The target was a rhodanese-like domain from a Hymenobacter protein. Its binding site combined strand residues, helix surfaces and adjoining loops. The binder was a nanobody, numbered sequentially along its chain rather than by an antibody scheme. All structures were predicted, and every binding outcome was computed from them rather than measured.

Target sequence: MVVLDVRTPEEFSTGHLRGAQNLNFRDPNFPSLLAGLDTTKTYVLYCASGNRSGKASVLMQEKGFRKLVNAGAYKDLKAAGVKTE

Starting nanobody: QVQLVESGGGLAKPGGSLRLSCVATGTSFIIFTPGWYRQAPGKDRELVAEITPGGRTNYADSVKGRFTISRDDAKNAVYLQMSDLKSEDTAVYYCNIHVVSIRDGRLSENTYWGQGTRVTVSS

A model of the two together, with the target as the first chain:
Amino acid sequence: MVVLDVRTPEEFSTGHLRGAQNLNFRDPNFPSLLAGLDTTKTYVLYCASGNRSGKASVLMQEKGFRKLVNAGAYKDLKAAGVKTE
Amino acid sequence: QVQLVESGGGLAKPGGSLRLSCVATGTSFIIFTPGWYRQAPGKDRELVAEITPGGRTNYADSVKGRFTISRDDAKNAVYLQMSDLKSEDTAVYYCNIHVVSIRDGRLSENTYWGQGTRVTVSS
Repeated sequence: MVVLDVRTPEEFSTGHLRGAQNLNFRDPNFPSLLAGLDTTKTYVLYCASGNRSGKASVLMQEKGFRKLVNAGAYKDLKAAGVKTE
Repeated sequence: QVQLVESGGGLAKPGGSLRLSCVATGTSFIIFTPGWYRQAPGKDRELVAEITPGGRTNYADSVKGRFTISRDDAKNAVYLQMSDLKSEDTAVYYCNIHVVSIRDGRLSENTYWGQGTRVTVSS
């Protein structure tokens, strides 16, 4: 399982889920960055509100990723008890 | 712990219909990706249908056009509507759920299988 924070690097640096990878959805190269990912793994995506992670999950489905979870907003996950760093 | 409750199996005649249900219950889990599998006597377990959180479906060729998978995220449920049943559909049907939950302050992935529900299609 891989946790993807699809927010900007600036947002990520101010606080993120412990162990999350940052993969900036607004990066023009985001579709190309997906090529380095193992499509057989489960990916849990979050962003600030869930909007970017929803769009990222749709794009990843088109790229052959099968196990995708839109986990929604960072602040909601933090409030639910997920550790941050 | 996630608990699965499967229902809707039983005896059907060829051309008949059954609806399988699988409801996941448990503590703190966020999202799941469910599917239905089946295993006929003497055969390997095979995928029947799966549905992504975004609603994209995938069906085995042998059931395409006859079976419909759906989900109700408010109830953490997945359904398999089986129509135009054939004797070849006779099998034990298993619900499979991939769950992401919070455990010890971390996101955790787990896979759960139902106990299976028997579907028998005979004249």

In the starting model, CDR2 Glu50 formed a salt bridge with target Arg66, while Thr52 and Arg56 hydrogen-bonded to target Gln61. In CDR3, Val100, Ile102 and Leu107 met nonpolar target side chains, Gly105 made a backbone hydrogen bond with target Lys83, and Glu109 hydrogen-bonded to target Thr42. This sequence was the initial working design. Each candidate carried one or more binder mutations and was compared with the working design of the time.

The first candidate was p.Gly105Phe, and its predicted binding was worse. Gly105 had paired backbone to backbone with target Lys83, but the variant could not be placed reliably on the target, so its contacts could not explain the result. The mutation was dropped.

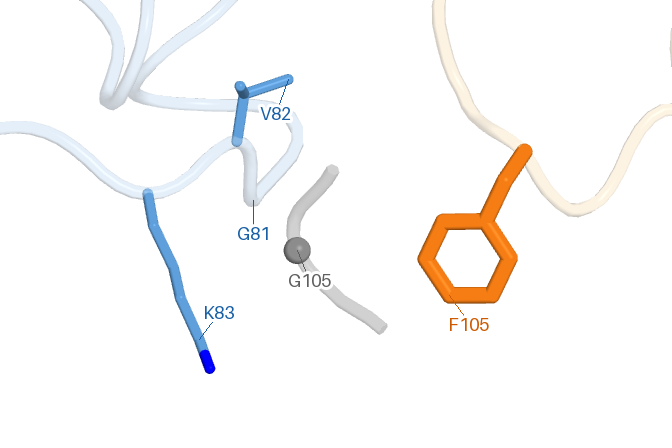
p.Gly105Phe overlaid on the earlier pose near target Gly81, Val82 and Lys83, with the old side chain gray, the new one orange and target residues blue. These views use one predicted model apiece and draw its polar contacts as dashes; only those that persist from model to model count as bonds in the text.

Computationally, the binder carrying p.Gly54Leu bound favorably compared with the working design. Glycine at this CDR2 position had only grazed target Gln61, whereas leucine rested against both Val58 and Gln61. A nonpolar side chain probably covered helix surface that glycine had left open. Leu54 entered the working design.

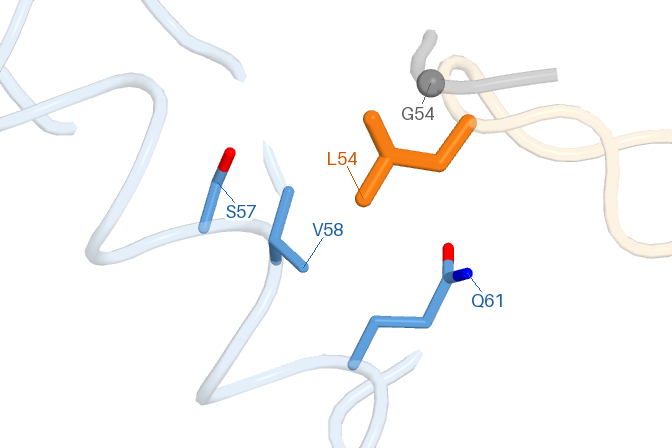
p.Gly54Leu with target Ser57, Val58 and Gln61.

The p.Arg106Phe + p.Leu107Phe + p.Glu109Asp variant's predicted grip was about as tight as before. Phe106 lay against target Arg18 and Lys83, removing a positive charge from near Arg18. Leu107 had touched target Val3 and Val82, and Phe107 added Met1, Leu17, Val44, Ala71 and Leu77. Asp109 kept the hydrogen bond to target Thr42. Elsewhere, binder Arg56, Val100 and Ile102 each lost an interaction, so gains and losses may have cancelled. None of the mutations was kept.

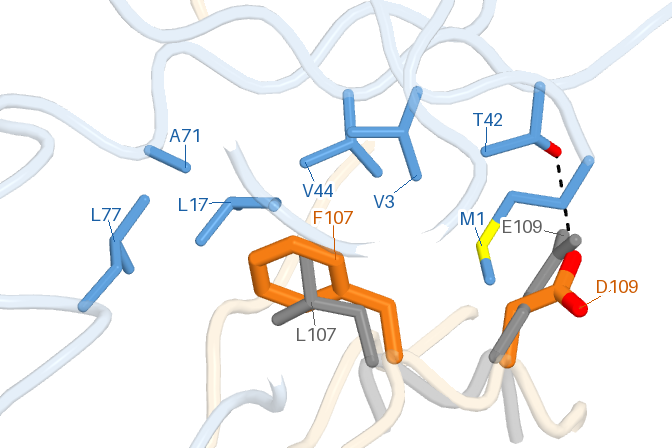
p.Leu107Phe + p.Glu109Asp with target Met1, Val3, Leu17, Thr42, Val44, Ala71 and Leu77.

Relative to the working design, p.Ile102Ala made the modelled interaction weaker. In CDR3, isoleucine had leaned on target Ala80 and Val82, which alanine scarcely reached. This nonpolar patch seemed to need more than a methyl group to cover it. Ile102 stayed.

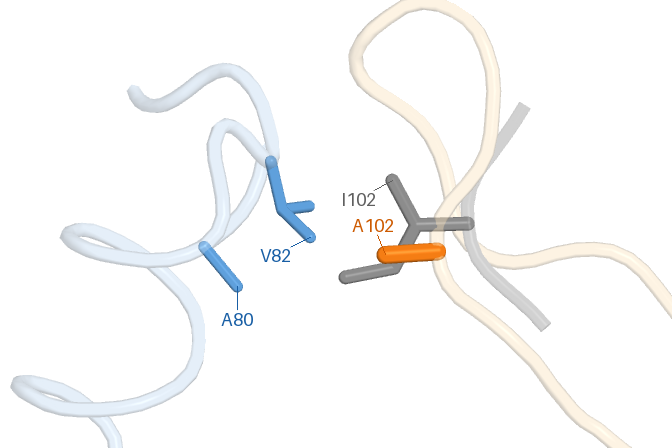
p.Ile102Ala with target Ala80 and Val82.

Against the working design, p.Glu109Asp alone likely lost on predicted binding. The shorter acid still hydrogen-bonded to target Thr42 and also touched Met1, while binder Arg56 lost its bond to the target Gln61 backbone. Glutamate's extra reach may have allowed a more comfortable fit, although the local contacts offered no clear explanation. Glu109 stayed.

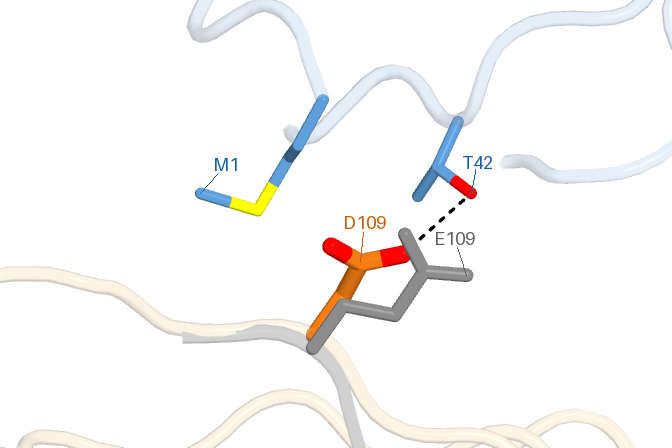
p.Glu109Asp with target Met1 and Thr42.

According to the structural model, p.Thr33Leu + p.Val99Thr + p.Leu107Phe greatly increased binding. CDR1 position 33 went from brushing target Arg66 to brushing Arg66 and Lys67, and position 99 had no consistent target contact in either form. Phe107 gave up Leu107's contact with target Val82 but spread across Met1, Val3, Leu17, Val44, Ala71 and Leu77, while binder Ile102 left target Ala80. An aromatic ring filling this hydrophobic pocket was a plausible cause, but the mutations were not separated here. All three joined the working design.

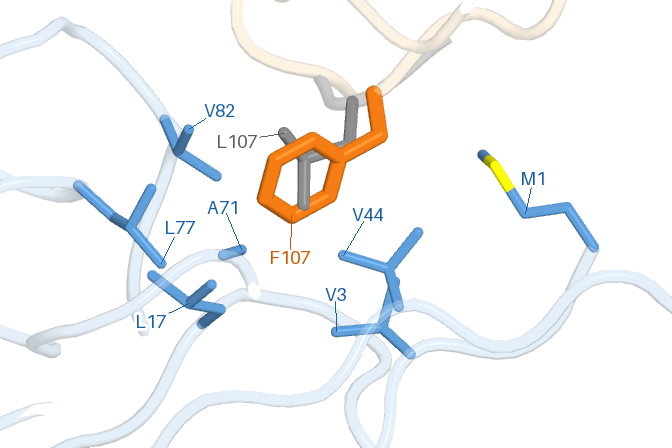
p.Leu107Phe with target Met1, Val3, Leu17, Val44, Ala71, Leu77 and Val82.

Next came p.Arg106Phe alone, with which predicted binding held. Arg106 had no persistent partner in this design, whereas phenylalanine settled against target Arg18 and Lys83. Those flexible, charged side chains probably offered a ring little shelter from water. Arg106 was retained.

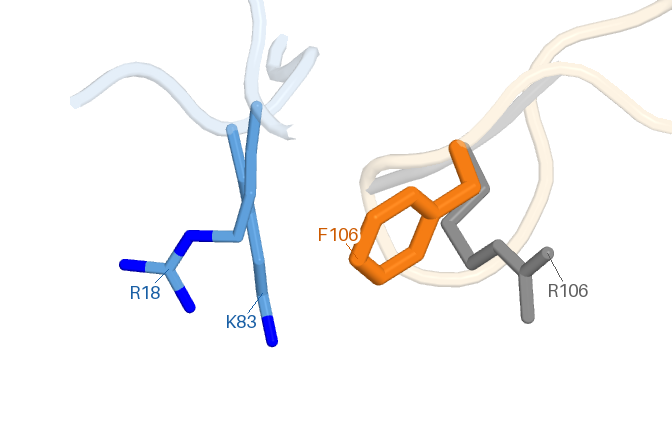
p.Arg106Phe with target Arg18 and Lys83.

Computationally, the binder carrying p.Phe107Asn bound far less favorably than the working design. Phenylalanine had occupied the target pocket around Val3, Leu17, Val44 and Leu77, and with asparagine the model found no dependable binding arrangement. A small polar amide would be expected to fill that space poorly and to shed water without finding good hydrogen-bond partners. This single change pointed to Phe107 as an anchor, and it was kept.

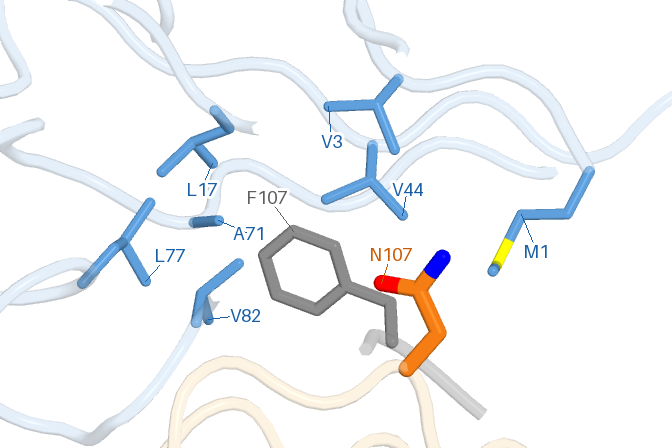
p.Phe107Asn overlaid on the earlier pose, with target Met1, Val3, Leu17, Val44, Ala71, Leu77 and Val82.

The p.Leu33Gly + p.Thr52Ile + p.Phe107Val variant's modelled grip was much looser than before. Gly33 lost leucine's light touch on target Arg66 and Lys67, and Ile52, lacking a hydroxyl, lost the hydrogen bond to Gln61. Val107 reached target Met1, Val3, Val44 and Val82, but no longer Leu17, Ala71 or Leu77. In CDR2, Pro53 gained contacts with target Gln61 and Arg66, while Leu54 and Arg56 each lost an interaction. An underfilled pocket probably contributed, though no one mutation could be blamed. The set was discarded.

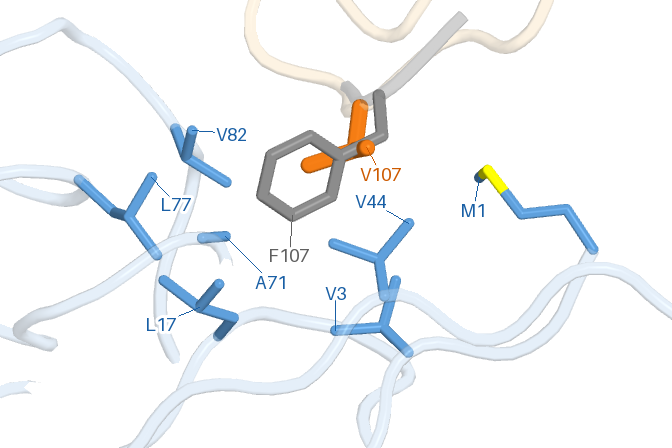
p.Phe107Val with target Met1, Val3, Leu17, Val44, Ala71, Leu77 and Val82.

Relative to the working design, p.Ser108Arg made the predicted interaction neither stronger nor weaker. Both side chains merely skimmed target Met1. Although next to the anchor in sequence, this position appeared to offer a long, charged side chain no partner. Ser108 remained.

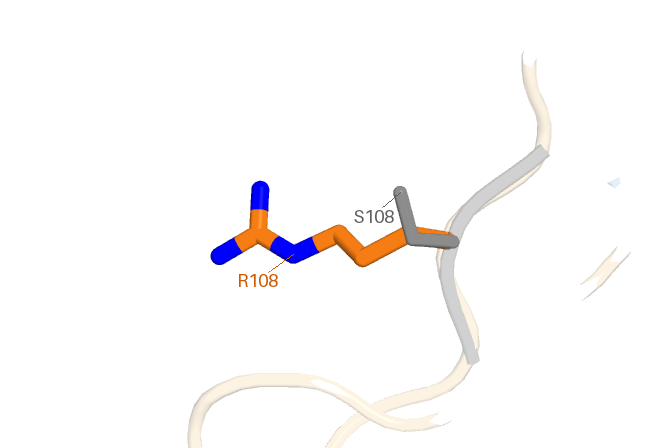
p.Ser108Arg, with no target residue near enough to be drawn.

Against the working design, p.Arg56His likely tied on computed binding. Arginine had both lain against target Gln61 and hydrogen-bonded to its backbone. Histidine kept only the contact, suggesting that the bond contributed little in this design. The mutation was not adopted.

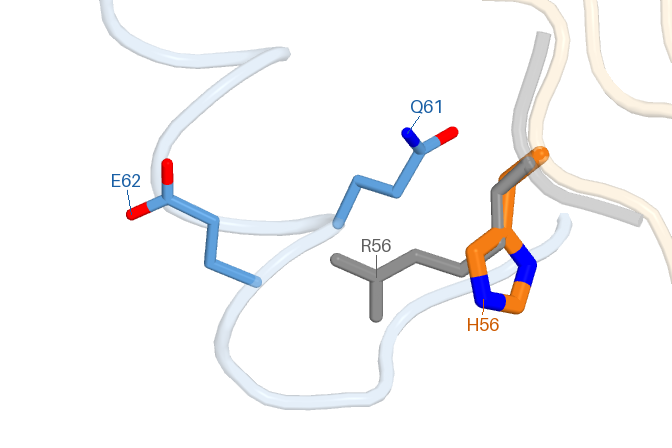
p.Arg56His with target Gln61 and Glu62.

According to the structural model, p.Gly105Phe, now made on the current working design, left binding essentially unaffected. The backbone hydrogen bond to target Lys83 survived, and the ring added contact with that residue. The same mutation had been predicted to harm the starting design, so tolerance here seemed to depend on the rest of the binder, perhaps on firmer anchoring of CDR3. Gly105 stayed.

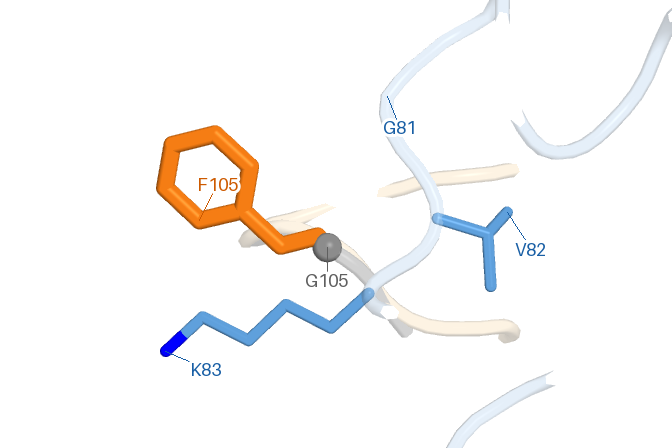
p.Gly105Phe with target Gly81, Val82 and Lys83.

The following candidate was p.Leu54Met, for which predicted binding held steady. Leucine by now touched target Ser57, Val58 and Gln61, and methionine exchanged Val58 for Leu68. Either sizeable nonpolar side chain apparently covered this surface adequately. Leu54 was kept.

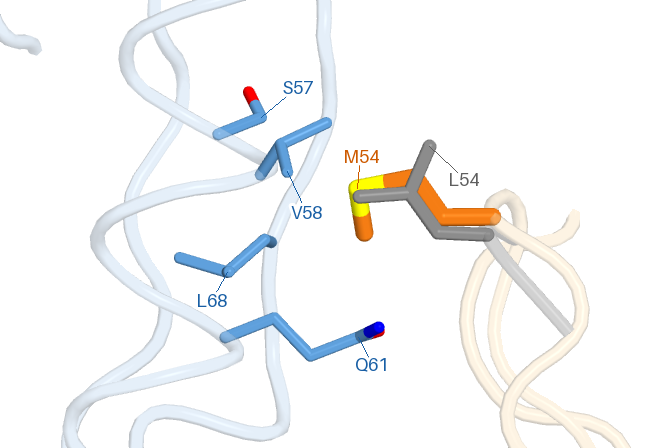
p.Leu54Met with target Ser57, Val58, Gln61 and Leu68.

Computationally, the binder carrying p.Ile30Tyr bound comparably to the working design. In CDR1, isoleucine had rested on target Val69. Tyrosine preserved that contact, reached Ala71 and hydrogen-bonded to its backbone. The added contacts did not account for the tie, unless the new bond simply replaced one to water. Ile30 remained.

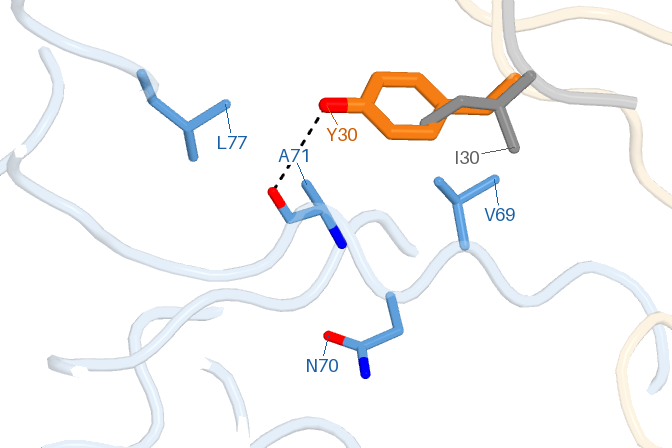
p.Ile30Tyr with target Val69, Asn70, Ala71 and Leu77.

The p.Arg56Lys variant's predicted grip was no tighter or looser than before. Lysine kept the positive charge and the contact with target Gln61 but lost the backbone hydrogen bond. As with histidine, that bond appeared dispensable. The working design did not change.

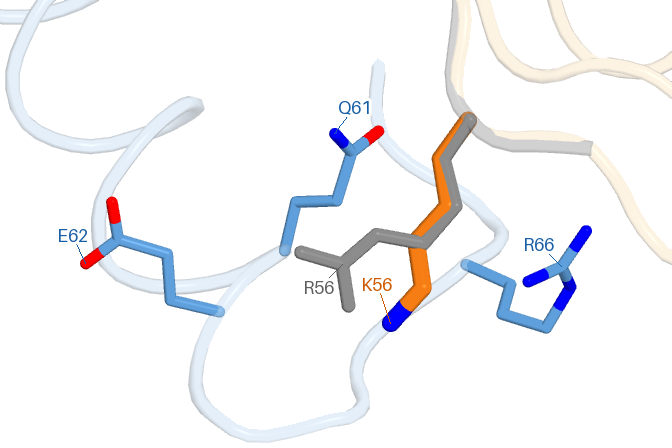
p.Arg56Lys with target Gln61, Glu62 and Arg66.

Relative to the working design, p.Arg56Asp left the modelled interaction about equally strong. Aspartate still touched target Gln61 but traded the backbone hydrogen bond for a salt bridge with Arg66, which binder Thr52 also came to touch. With arginine, histidine, lysine and aspartate all alike in the predictions, charge seemed to matter little here, perhaps because water screened it. Arg56 stayed.

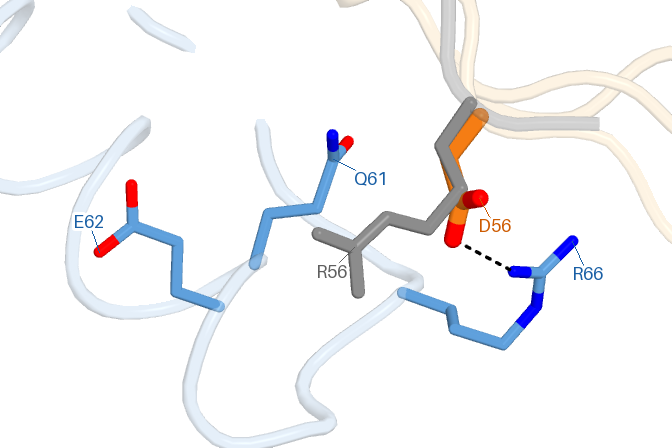
p.Arg56Asp with target Gln61, Glu62 and Arg66.

Against the working design, p.Pro53Tyr likely won on predicted binding. Proline in CDR2 had hardly reached target Leu68. Tyrosine lay along Leu68, Val69 and Asn70 and hydrogen-bonded to the Asn70 backbone, while binder Leu33 made fuller contact with target Lys67. A flat ring with a polar tip probably suited this strand, which offered both nonpolar surface and an available backbone group. Tyr53 entered the working design.

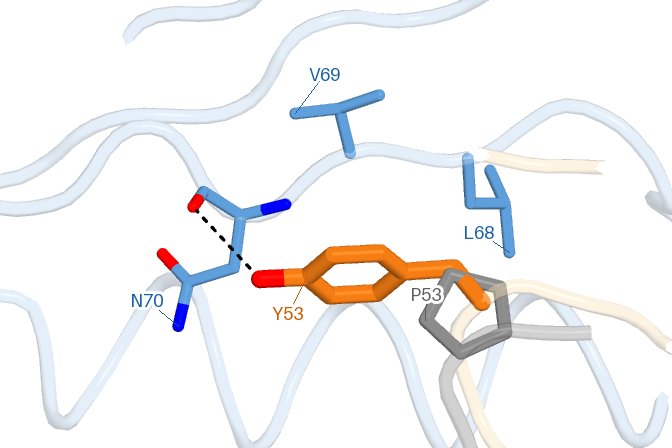
p.Pro53Tyr with target Leu68, Val69 and Asn70.

According to the structural model, p.Phe32Ile + p.Asp104Tyr + p.Thr111Ser left binding about the same. In CDR1, Ile32 kept phenylalanine's contacts with target Lys67 and Val69 but lost Thr42. Position 104 only grazed target Lys83 in either form, and position 111 had no lasting contact. Binder Glu109 gained a salt bridge with target Lys67, which may have offset the smaller side chain at 32. The set was not carried forward.

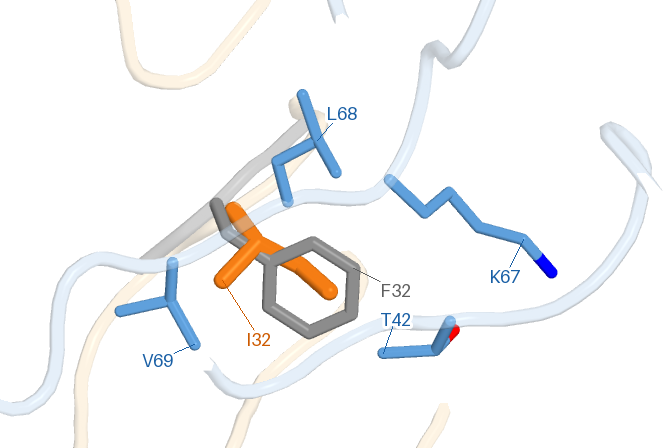
p.Phe32Ile with target Thr42, Lys67, Leu68 and Val69.

The best design overall was p.Thr33Leu + p.Pro53Tyr + p.Gly54Leu + p.Val99Thr + p.Leu107Phe. It was predicted to bind far better than the start, through a confidently modelled interface.

Final nanobody: QVQLVESGGGLAKPGGSLRLSCVATGTSFIIFLPGWYRQAPGKDRELVAEITYLGRTNYADSVKGRFTISRDDAKNAVYLQMSDLKSEDTAVYYCNIHTVSIRDGRFSENTYWGQGTRVTVSS

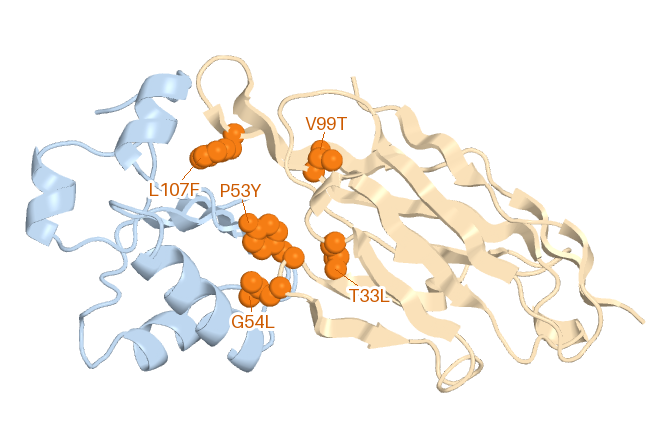
The final complex, with the target pale blue, the binder pale orange and side chains that differ from the start as orange spheres.

For this target, the predictions favored a large aromatic side chain at binder position 107, filling the pocket of target Met1, Val3, Leu17, Val44, Ala71 and Leu77. They also favored isoleucine over alanine at 102, beside target Val82, and glutamate over aspartate at 109, beside target Thr42. In CDR2, they favored tyrosine at 53 along the target Leu68 to Asn70 strand, and leucine or methionine at 54 against the helix bearing Gln61.

The final model also retained binder Glu50's salt bridge to target Arg66, Thr52's hydrogen bond to target Gln61, Gly105's backbone bond to target Lys83, and nonpolar contacts from binder Ile30, Phe32 and Val100 around target Val69. Binder positions 30, 56, 106 and 108 tolerated the substitutions tried, and extra contacts there brought no predicted gain. The predictions argued against shrinking the side chains that covered the target's nonpolar patches, and most strongly against putting a small polar residue in the pocket held by Phe107.